Nanobody variants against an Alteromonas tetratricopeptide repeat protein

The target was a tetratricopeptide repeat protein from Alteromonas.

Target sequence: MSTRKMVERALTIFTFILFISFVQGCSNKLEKGYIAYNSQQYDLSKRHWQPLAEKNDPAAQYLIAKLWEHGVGSTPRDLEKAMDLYYLSANNGYLPAMTALARLQIQFNEEESAFSWLRYAARWDYEMAKTMLKQYGRPIPTADFKAHYPPNTRLPADSGKQQTQQLGNKQNSH

Starting nanobody, numbered sequentially along the chain: QVQLVETGGGLVQPGGSLRLSCTASGFTSSISLMTWYRQAPGKQRELVAVISSSIGYINYTDSVRGRFTISRDNTKNMVYLQMNSLKPEDTAVYYCNVGYTDSWGQGTQVTVSS

A model of the two together, with the target as the first chain:
Amino acid sequence: MSTRKMVERALTIFTFILFISFVQGCSNKLEKGYIAYNSQQYDLSKRHWQPLAEKNDPAAQYLIAKLWEHGVGSTPRDLEKAMDLYYLSANNGYLPAMTALARLQIQFNEEESAFSWLRYAARWDYEMAKTMLKQYGRPIPTADFKAHYPPNTRLPADSGKQQTQQLGNKQNSH
Amino acid sequence: QVQLVETGGGLVQPGGSLRLSCTASGFTSSISLMTWYRQAPGKQRELVAVISSSIGYINYTDSVRGRFTISRDNTKNMVYLQMNSLKPEDTAVYYCNVGYTDSWGQGTQVTVSS
Repeated sequence: MSTRKMVERALTIFTFILFISFVQGCSNKLEKGYIAYNSQQYDLSKRHWQPLAEKNDPAAQYLIAKLWEHGVGSTPRDLEKAMDLYYLSANNGYLPAMTALARLQIQFNEEESAFSWLRYAARWDYEMAKTMLKQYGRPIPTADFKAHYPPNTRLPADSGKQQTQQLGNKQNSH
Repeated sequence: QVQLVETGGGLVQPGGSLRLSCTASGFTSSISLMTWYRQAPGKQRELVAVISSSIGYINYTDSVRGRFTISRDNTKNMVYLQMNSLKPEDTAVYYCNVGYTDSWGQGTQVTVSS
């Protein structure tokens, strides 16, 4: 992976961490994972984020998905795992995950599903989603901050049940 | 051309059980994440349960946790919803879906009535 791509990833994650800390109240593990990531300690960053993702934290799910998408540290590149995690994150209303999922859906020729996610994100005035819609010649919907995300698909932020997250650690953390 | 077929619905008394089945076909790639939704009359469709074999993830909406169990046959792209201790509030049309698409089947009606 080129130095330019590493810098771009770090800058994106850094600005994102500031936003997450503001919205969710200071998650110590989220910030520690970002610090580790910026120090190129990718496996340590994953160890900090994984428990949050298992508790259905959408920002942590998004960050773990990026590790699977790009294959950093001991985490291999696995787009299926990345897309599943992006979907969980997007389904909980996390705007960056909606555009990340849409980008991969377009790559896999699932364009109409991708544009559906981009339209939802654009209704929340998310700039990346509007840029992507414009790039594909698609109408940009009017912002509507009362818009519901995909039809009543939100999962609880804290499931209280950790069946899959515990199994996922044993199955997916290798 | 994703095709989704839900079966197993019916009329049951409160406290009863049903097992829903879903067959998904027509995908251009392997899809590991599958979901169940439900829609009661006059309400928006809501997520009930999700399963992903690729990340080993299962989750439920709070109103069904402990009563419903989602499971999957990875070899056939089939997903199941075992519904126990059914309540009148569970009355709805139930739909399965793969998490990446806007394609929907006809659903299967579940009615819980004394």

All structures and binding outcomes were predicted by computation, and none was measured.

Trial 1. There was reason to expect that S54A and Y57F, both in CDR2, made binding stronger than in the starting design. A54 stayed against target E80 but lost the hydrogen bonds that S54 had made to target K81 and D84. F57, lacking tyrosine's hydroxyl, no longer hydrogen-bonded to target N56 and lay against target E54, N56 and L88, leaving L155. The binder shifted, bringing its R45 against target L155 and letting its D102 hydrogen-bond to target S113. Neither hydroxyl appeared essential, and both swaps were carried forward into the parent, the best design so far.

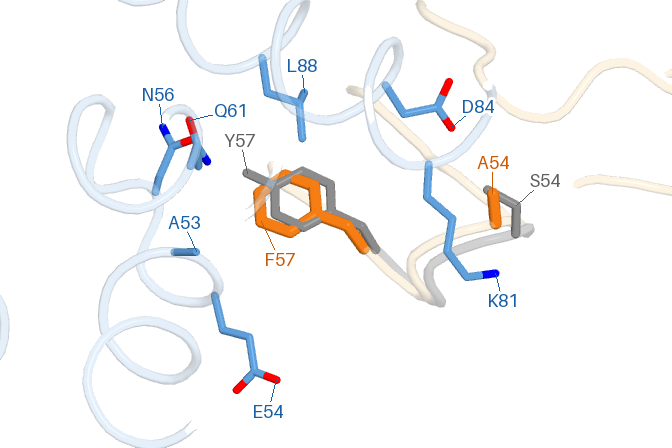
S54A and Y57F near target E54, N56, K81, D84 and L88, with the old binder laid onto the new pose, old side chains in gray, new ones in orange and target residues in blue. Here and below, any dashes link polar atoms that lie close in one sampled model; the text follows the consensus of the predictions, so the two can differ.

Trial 2. Following S32K in CDR1 and Y100H in CDR3, predicted binding was greatly reduced. In the parent, S32 and Y100 both hydrogen-bonded to target D84, and the tyrosine also rested on target M83 and Y87. The variant could not be placed reliably on the target. Lysine may have been too long to replace serine, or histidine too short to replace tyrosine. The parent was kept.

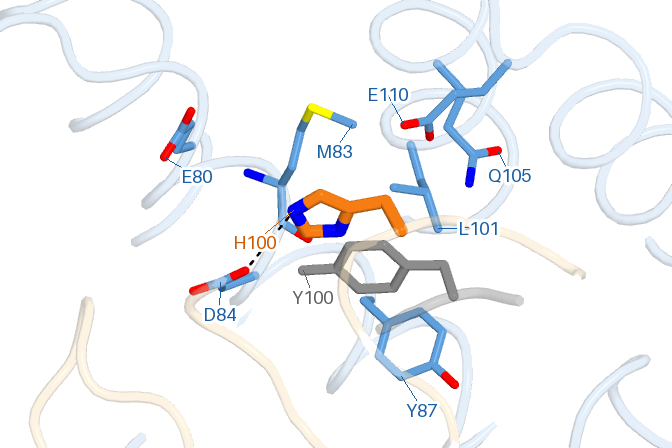
Y100H beside target M83, D84, Y87 and Q105.

Trial 3. With G56N and N59H in CDR2 and T101G in CDR3, the binder's engagement with the target was predicted to be enhanced. Binder N59 had only grazed target N56, whereas H59 packed against it and formed a hydrogen bond. Binder position 56 had no persistent contact before or after, and position 101 stayed marginal. The pose shifted, with framework Y37 reaching target N152 and framework Q39 replacing W104 against target L155. The polar histidine ring offered the most direct explanation, although its effect was not isolated. All three swaps were carried forward.

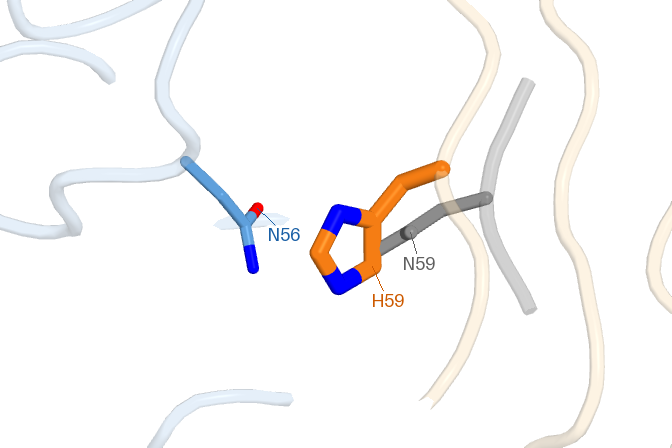
N59H beside target N56.

Trial 4. A54R and H59N in CDR2 made computed binding much weaker. R54 formed salt bridges with target E80 and D84, but the backbone hydrogen bond from A54 to target K81, present again in this parent, disappeared. N59 gave up the histidine's packing and hydrogen bond with target N56. Binder S32 also lost its packing on target E80, and binder Y37 its bond to target N152. The new charge pairing apparently did not offset these losses, and neither swap was retained.

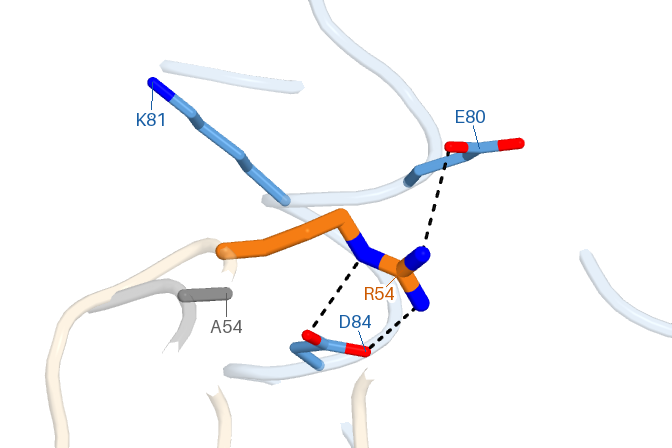
A54R beside target E80, K81 and D84.

Trial 5. What V50I in CDR2 and D102K in CDR3 produced was far weaker predicted binding. I50 touched target L88 as valine had, and position 102 exchanged a faint contact with target S113 for a faint one with E110. The binder adopted a different pose, but these local contacts did not explain the size of the loss. The parent stood.

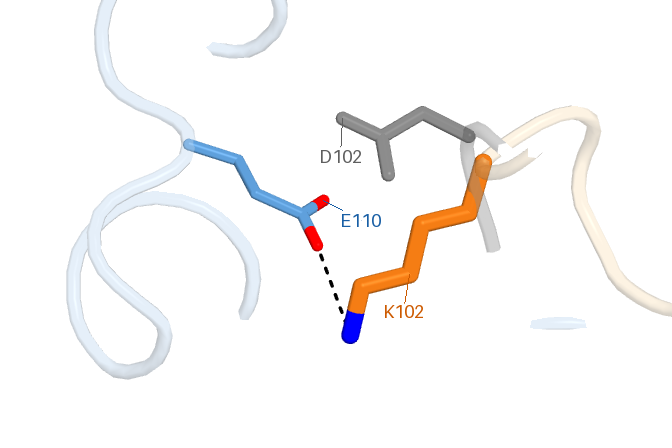
D102K near target E110, with the old binder laid onto the new pose.

Trial 6. There was reason to expect that S32Y and L33R in CDR1, with V50N in CDR2, made binding much weaker. In the parent, L33 lay across target D84, Y87 and L88, V50 also met L88, and S32 hydrogen-bonded to D84. No dependable arrangement emerged for the variant. Replacing both nonpolar partners of L88 with polar ones, or crowding position 32 with a ring, could have been responsible. The swaps were discarded.

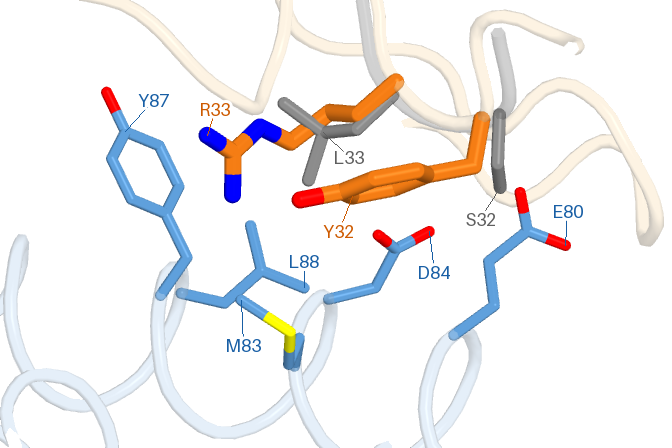
L33R and S32Y, laid onto the parent's pose, near target E80, D84, Y87 and L88.

Trial 7. Following L33K, I55H and G101Y, one in each CDR, modelled binding was sharply reduced. The parent's L33 had covered target D84, Y87 and L88, its I55 had rested on K81 and L85, and its G101 had brushed S113. The variant's position on the target was uncertain. Lost aliphatic packing or added bulk in CDR3 might have mattered, but no single swap could be blamed, and the parent was unchanged.

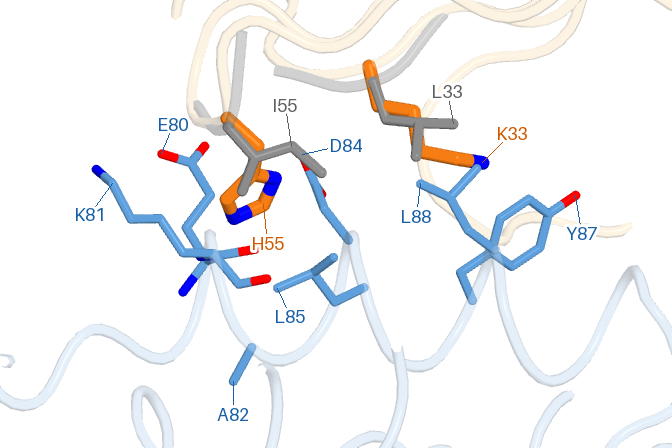
I55H and L33K, laid onto the parent's pose, near target K81, D84, L85, Y87 and L88.

Trial 8. Once the binder took on L33E in CDR1, F57Y in CDR2 and G99L in CDR3, its engagement was predicted to be severely impaired. With no trustworthy structure for the variant, only the parent's contacts offered clues. E33 would have brought a negative charge close to target D84, and L99 would have added bulk where glycine just reached target Y87. Y57 restored the hydroxyl removed in trial 1. None of the swaps was kept.

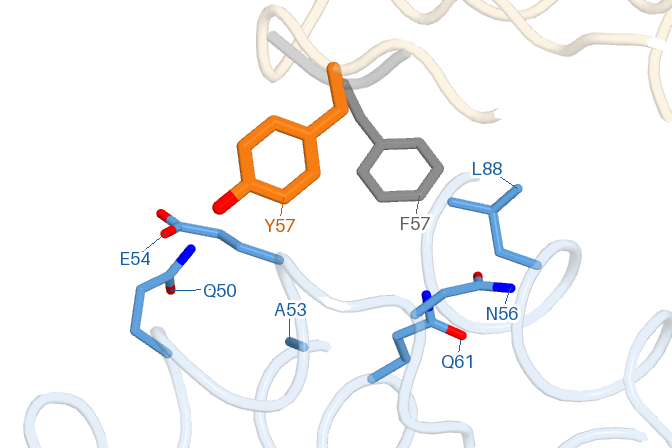
F57Y, laid onto the parent's pose, near target E54, N56 and L88.

Trial 9. I31T in CDR1 and D102S in CDR3 made predicted binding stronger. I31 had no lasting contact, while T31 lightly touched target E80, and S102 skimmed target S113 as aspartate had. The pose shifted, costing binder Y37 its hydrogen bond to target N152 and binder Q39 its contact with target L155. The contacts did not account for the gain, though shedding an unused nonpolar side chain or a negative charge near an acidic surface may have helped. Both swaps entered the parent.

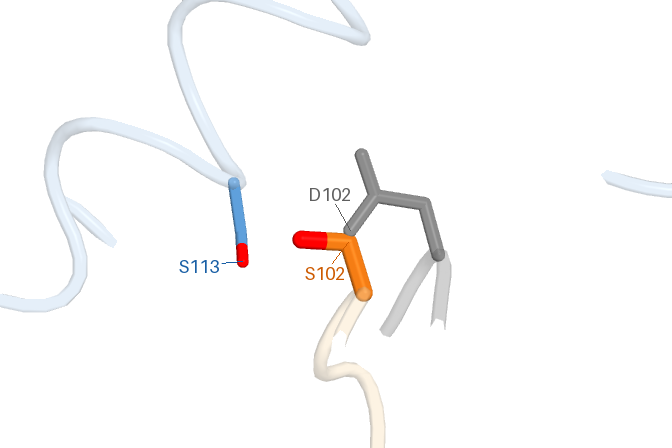
D102S beside target S113.

Trial 10. What S52G in CDR2 and Y100W in CDR3 produced was much weaker computed binding. The hydroxyl-bearing S52 and Y100 had both hydrogen-bonded to target D84, and the variant had no well-defined binding position. Glycine offered no side chain in exchange for the serine's bond, and the larger tryptophan may have fitted poorly against target M83 and Y87. The parent was retained.

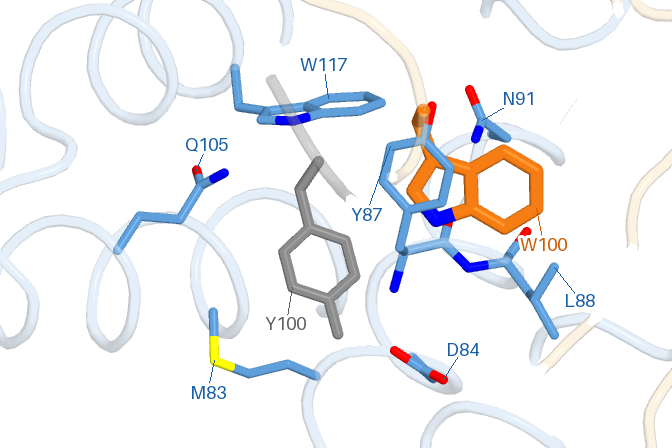
Y100W, laid onto the parent's pose, near target M83, D84, Y87 and Q105.

Trial 11. There was reason to expect far weaker binding from I55V and F57T in CDR2. I55 had packed against target K81 and L85, and F57 against target E54, N56 and L88. The new contacts could not be established, but both replacements were smaller, suggesting that this loop needed enough nonpolar bulk to cover the target's leucines. Both swaps were dropped.

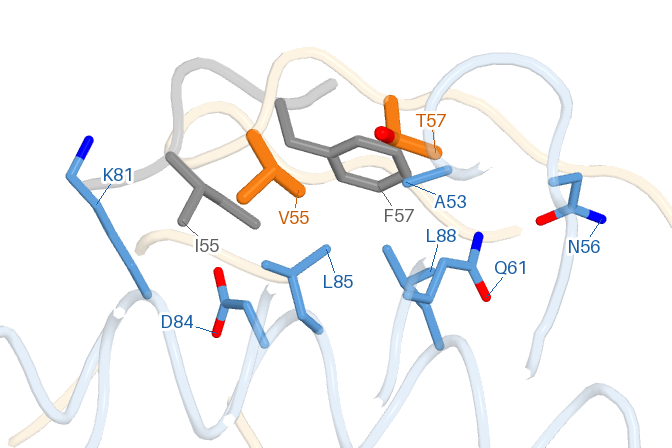
F57T and I55V near target N56, K81, L85 and L88.

Trial 12. Following S30D, S52D and G101E, one in each CDR, predicted binding fell steeply. In the parent, S30 hydrogen-bonded to target E80 and S52 to target D84, while G101 lay at the edge of the interface by target S113. The variant could not be positioned with confidence. Charge repulsion was a plausible cause, since carboxylates replaced hydroxyls that had faced acidic residues. The parent remained.

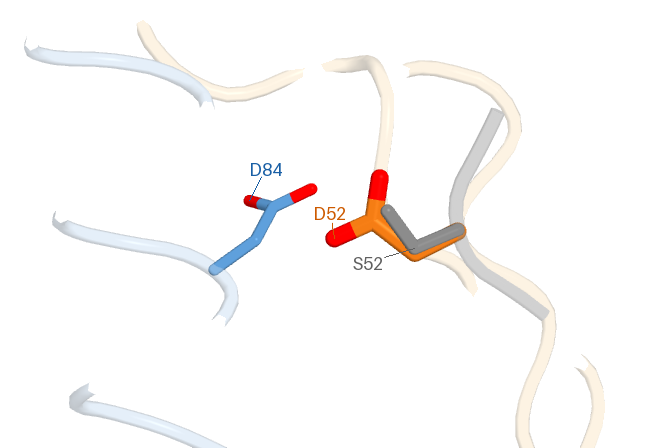
S52D, laid onto the parent's pose, beside target D84.

Trial 13. With L33R in CDR1 and Y100G in CDR3, engagement with the target was expected to be greatly impaired. Both original side chains had packed against target D84 and Y87, and no reliable complex was obtained without them. Glycine removed the tyrosine's ring and its hydrogen-bonding hydroxyl, a loss that a positive charge at position 33 apparently could not repair. Neither swap was adopted.

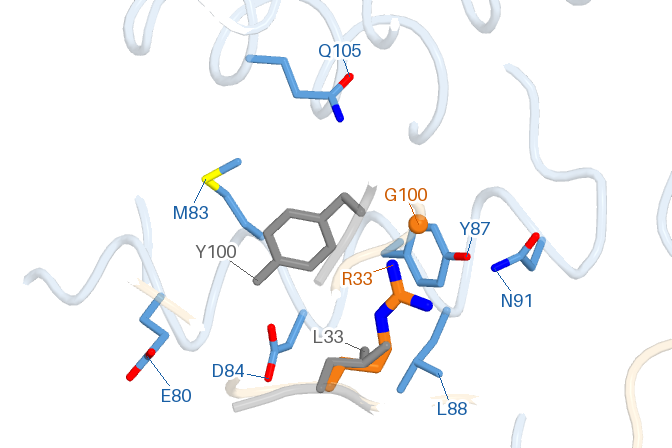
Y100G and L33R, laid onto the parent's pose, near target M83, D84, Y87 and L88.

Trial 14. A54G and F57R in CDR2, with S102D in CDR3, made modelled binding much weaker. Glycine removed the methyl group beside target E80, arginine put a charge where a ring had met target E54, N56 and L88, and aspartate reversed a swap from trial 9 near target S113. Any of these might have contributed, as the variant's placement was unresolved. The parent was kept.

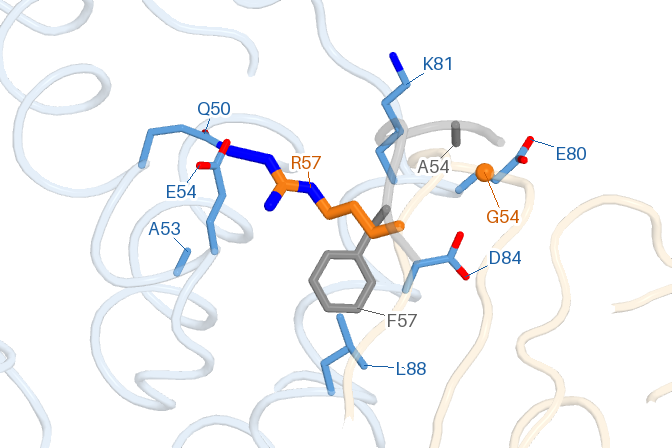
F57R and A54G near target E54, E80, K81 and L88.

Trial 15. What L33K in CDR1 produced, together with S52F and H59T in CDR2, was tighter predicted binding. The binder took a different pose, in which F52 gave up the serine's hydrogen bond to target D84 and packed against target D84, Y87, L88 and L155. K33 kept only target Y87 among the leucine's partners. Position 59 left target N56 and, as threonine, hydrogen-bonded to target S159 and Q162. The phenyl ring may have taken over the nonpolar role of L33, which could explain why lysine was accommodated here despite the result of trial 7. No swap was tested alone, and all three were carried forward.

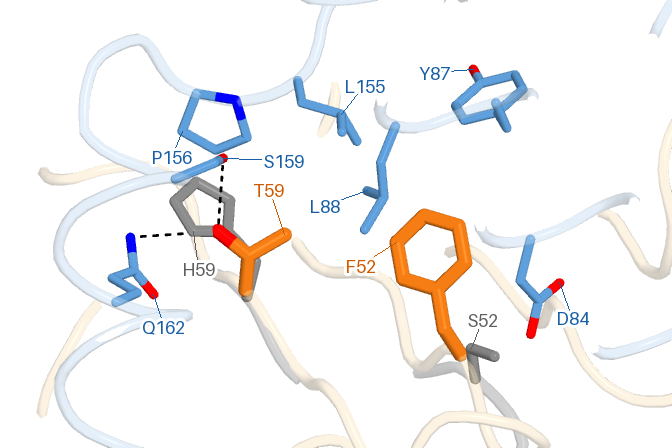
S52F and H59T near target D84, Y87, L88, L155, S159 and Q162, with the old binder laid onto the new pose.

The design from trial 15 was the best overall, with a confidently modelled interface and far better predicted binding than the starting nanobody. It differed from the start by I31T, L33K, S52F, S54A, G56N, Y57F, N59T, T101G and D102S.

Final sequence: QVQLVETGGGLVQPGGSLRLSCTASGFTSSTSKMTWYRQAPGKQRELVAVIFSAINFITYTDSVRGRFTISRDNTKNMVYLQMNSLKPEDTAVYYCNVGYGSSWGQGTQVTVSS

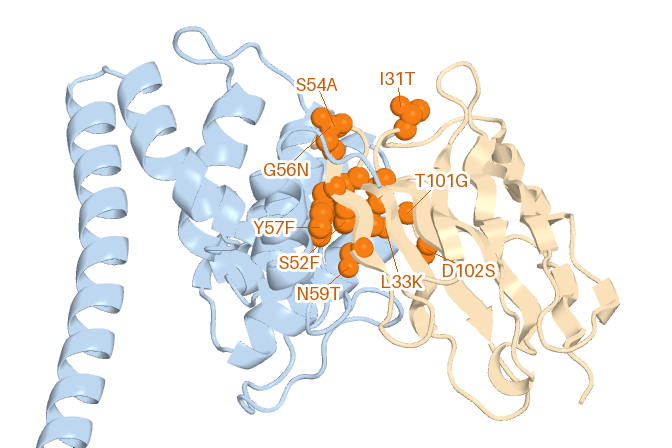
The whole final complex, with the target in pale blue, the binder in pale orange and side chains that differ from the start as orange spheres.

The predictions favored a binder that covered the target helix from E80 to L88, offering neutral hydrogen-bond partners to its acids and nonpolar surfaces to its hydrophobic residues. In the best design, binder T31 bonded to target E80, and binder S32 and Y100 to target D84, with Y100 also packing on M83, Y87 and Q105. CDR2 supplied a small alanine at 54, isoleucine at 55 and phenylalanines at 52 and 57, the last three all reaching target L88. Lysine at binder position 33 appeared in an improved design only alongside F52 and T59.

The favored pose also engaged the target from N152 to Q166. There, binder F57 packed against the helix containing S159 and Q162, the small polar T59 hydrogen-bonded to both residues, framework Y37 and W104 met target N152, and framework R65 formed a salt bridge with target D158.

The predictions disfavored acidic side chains facing target E80 or D84, replacement of binder Y100, large residues at binder position 32, smaller ones at 55 and 57, and arginine at 54 despite its salt bridges. Because every trial combined swaps, these preferences were inferred from groups of changes and may depend on the pose.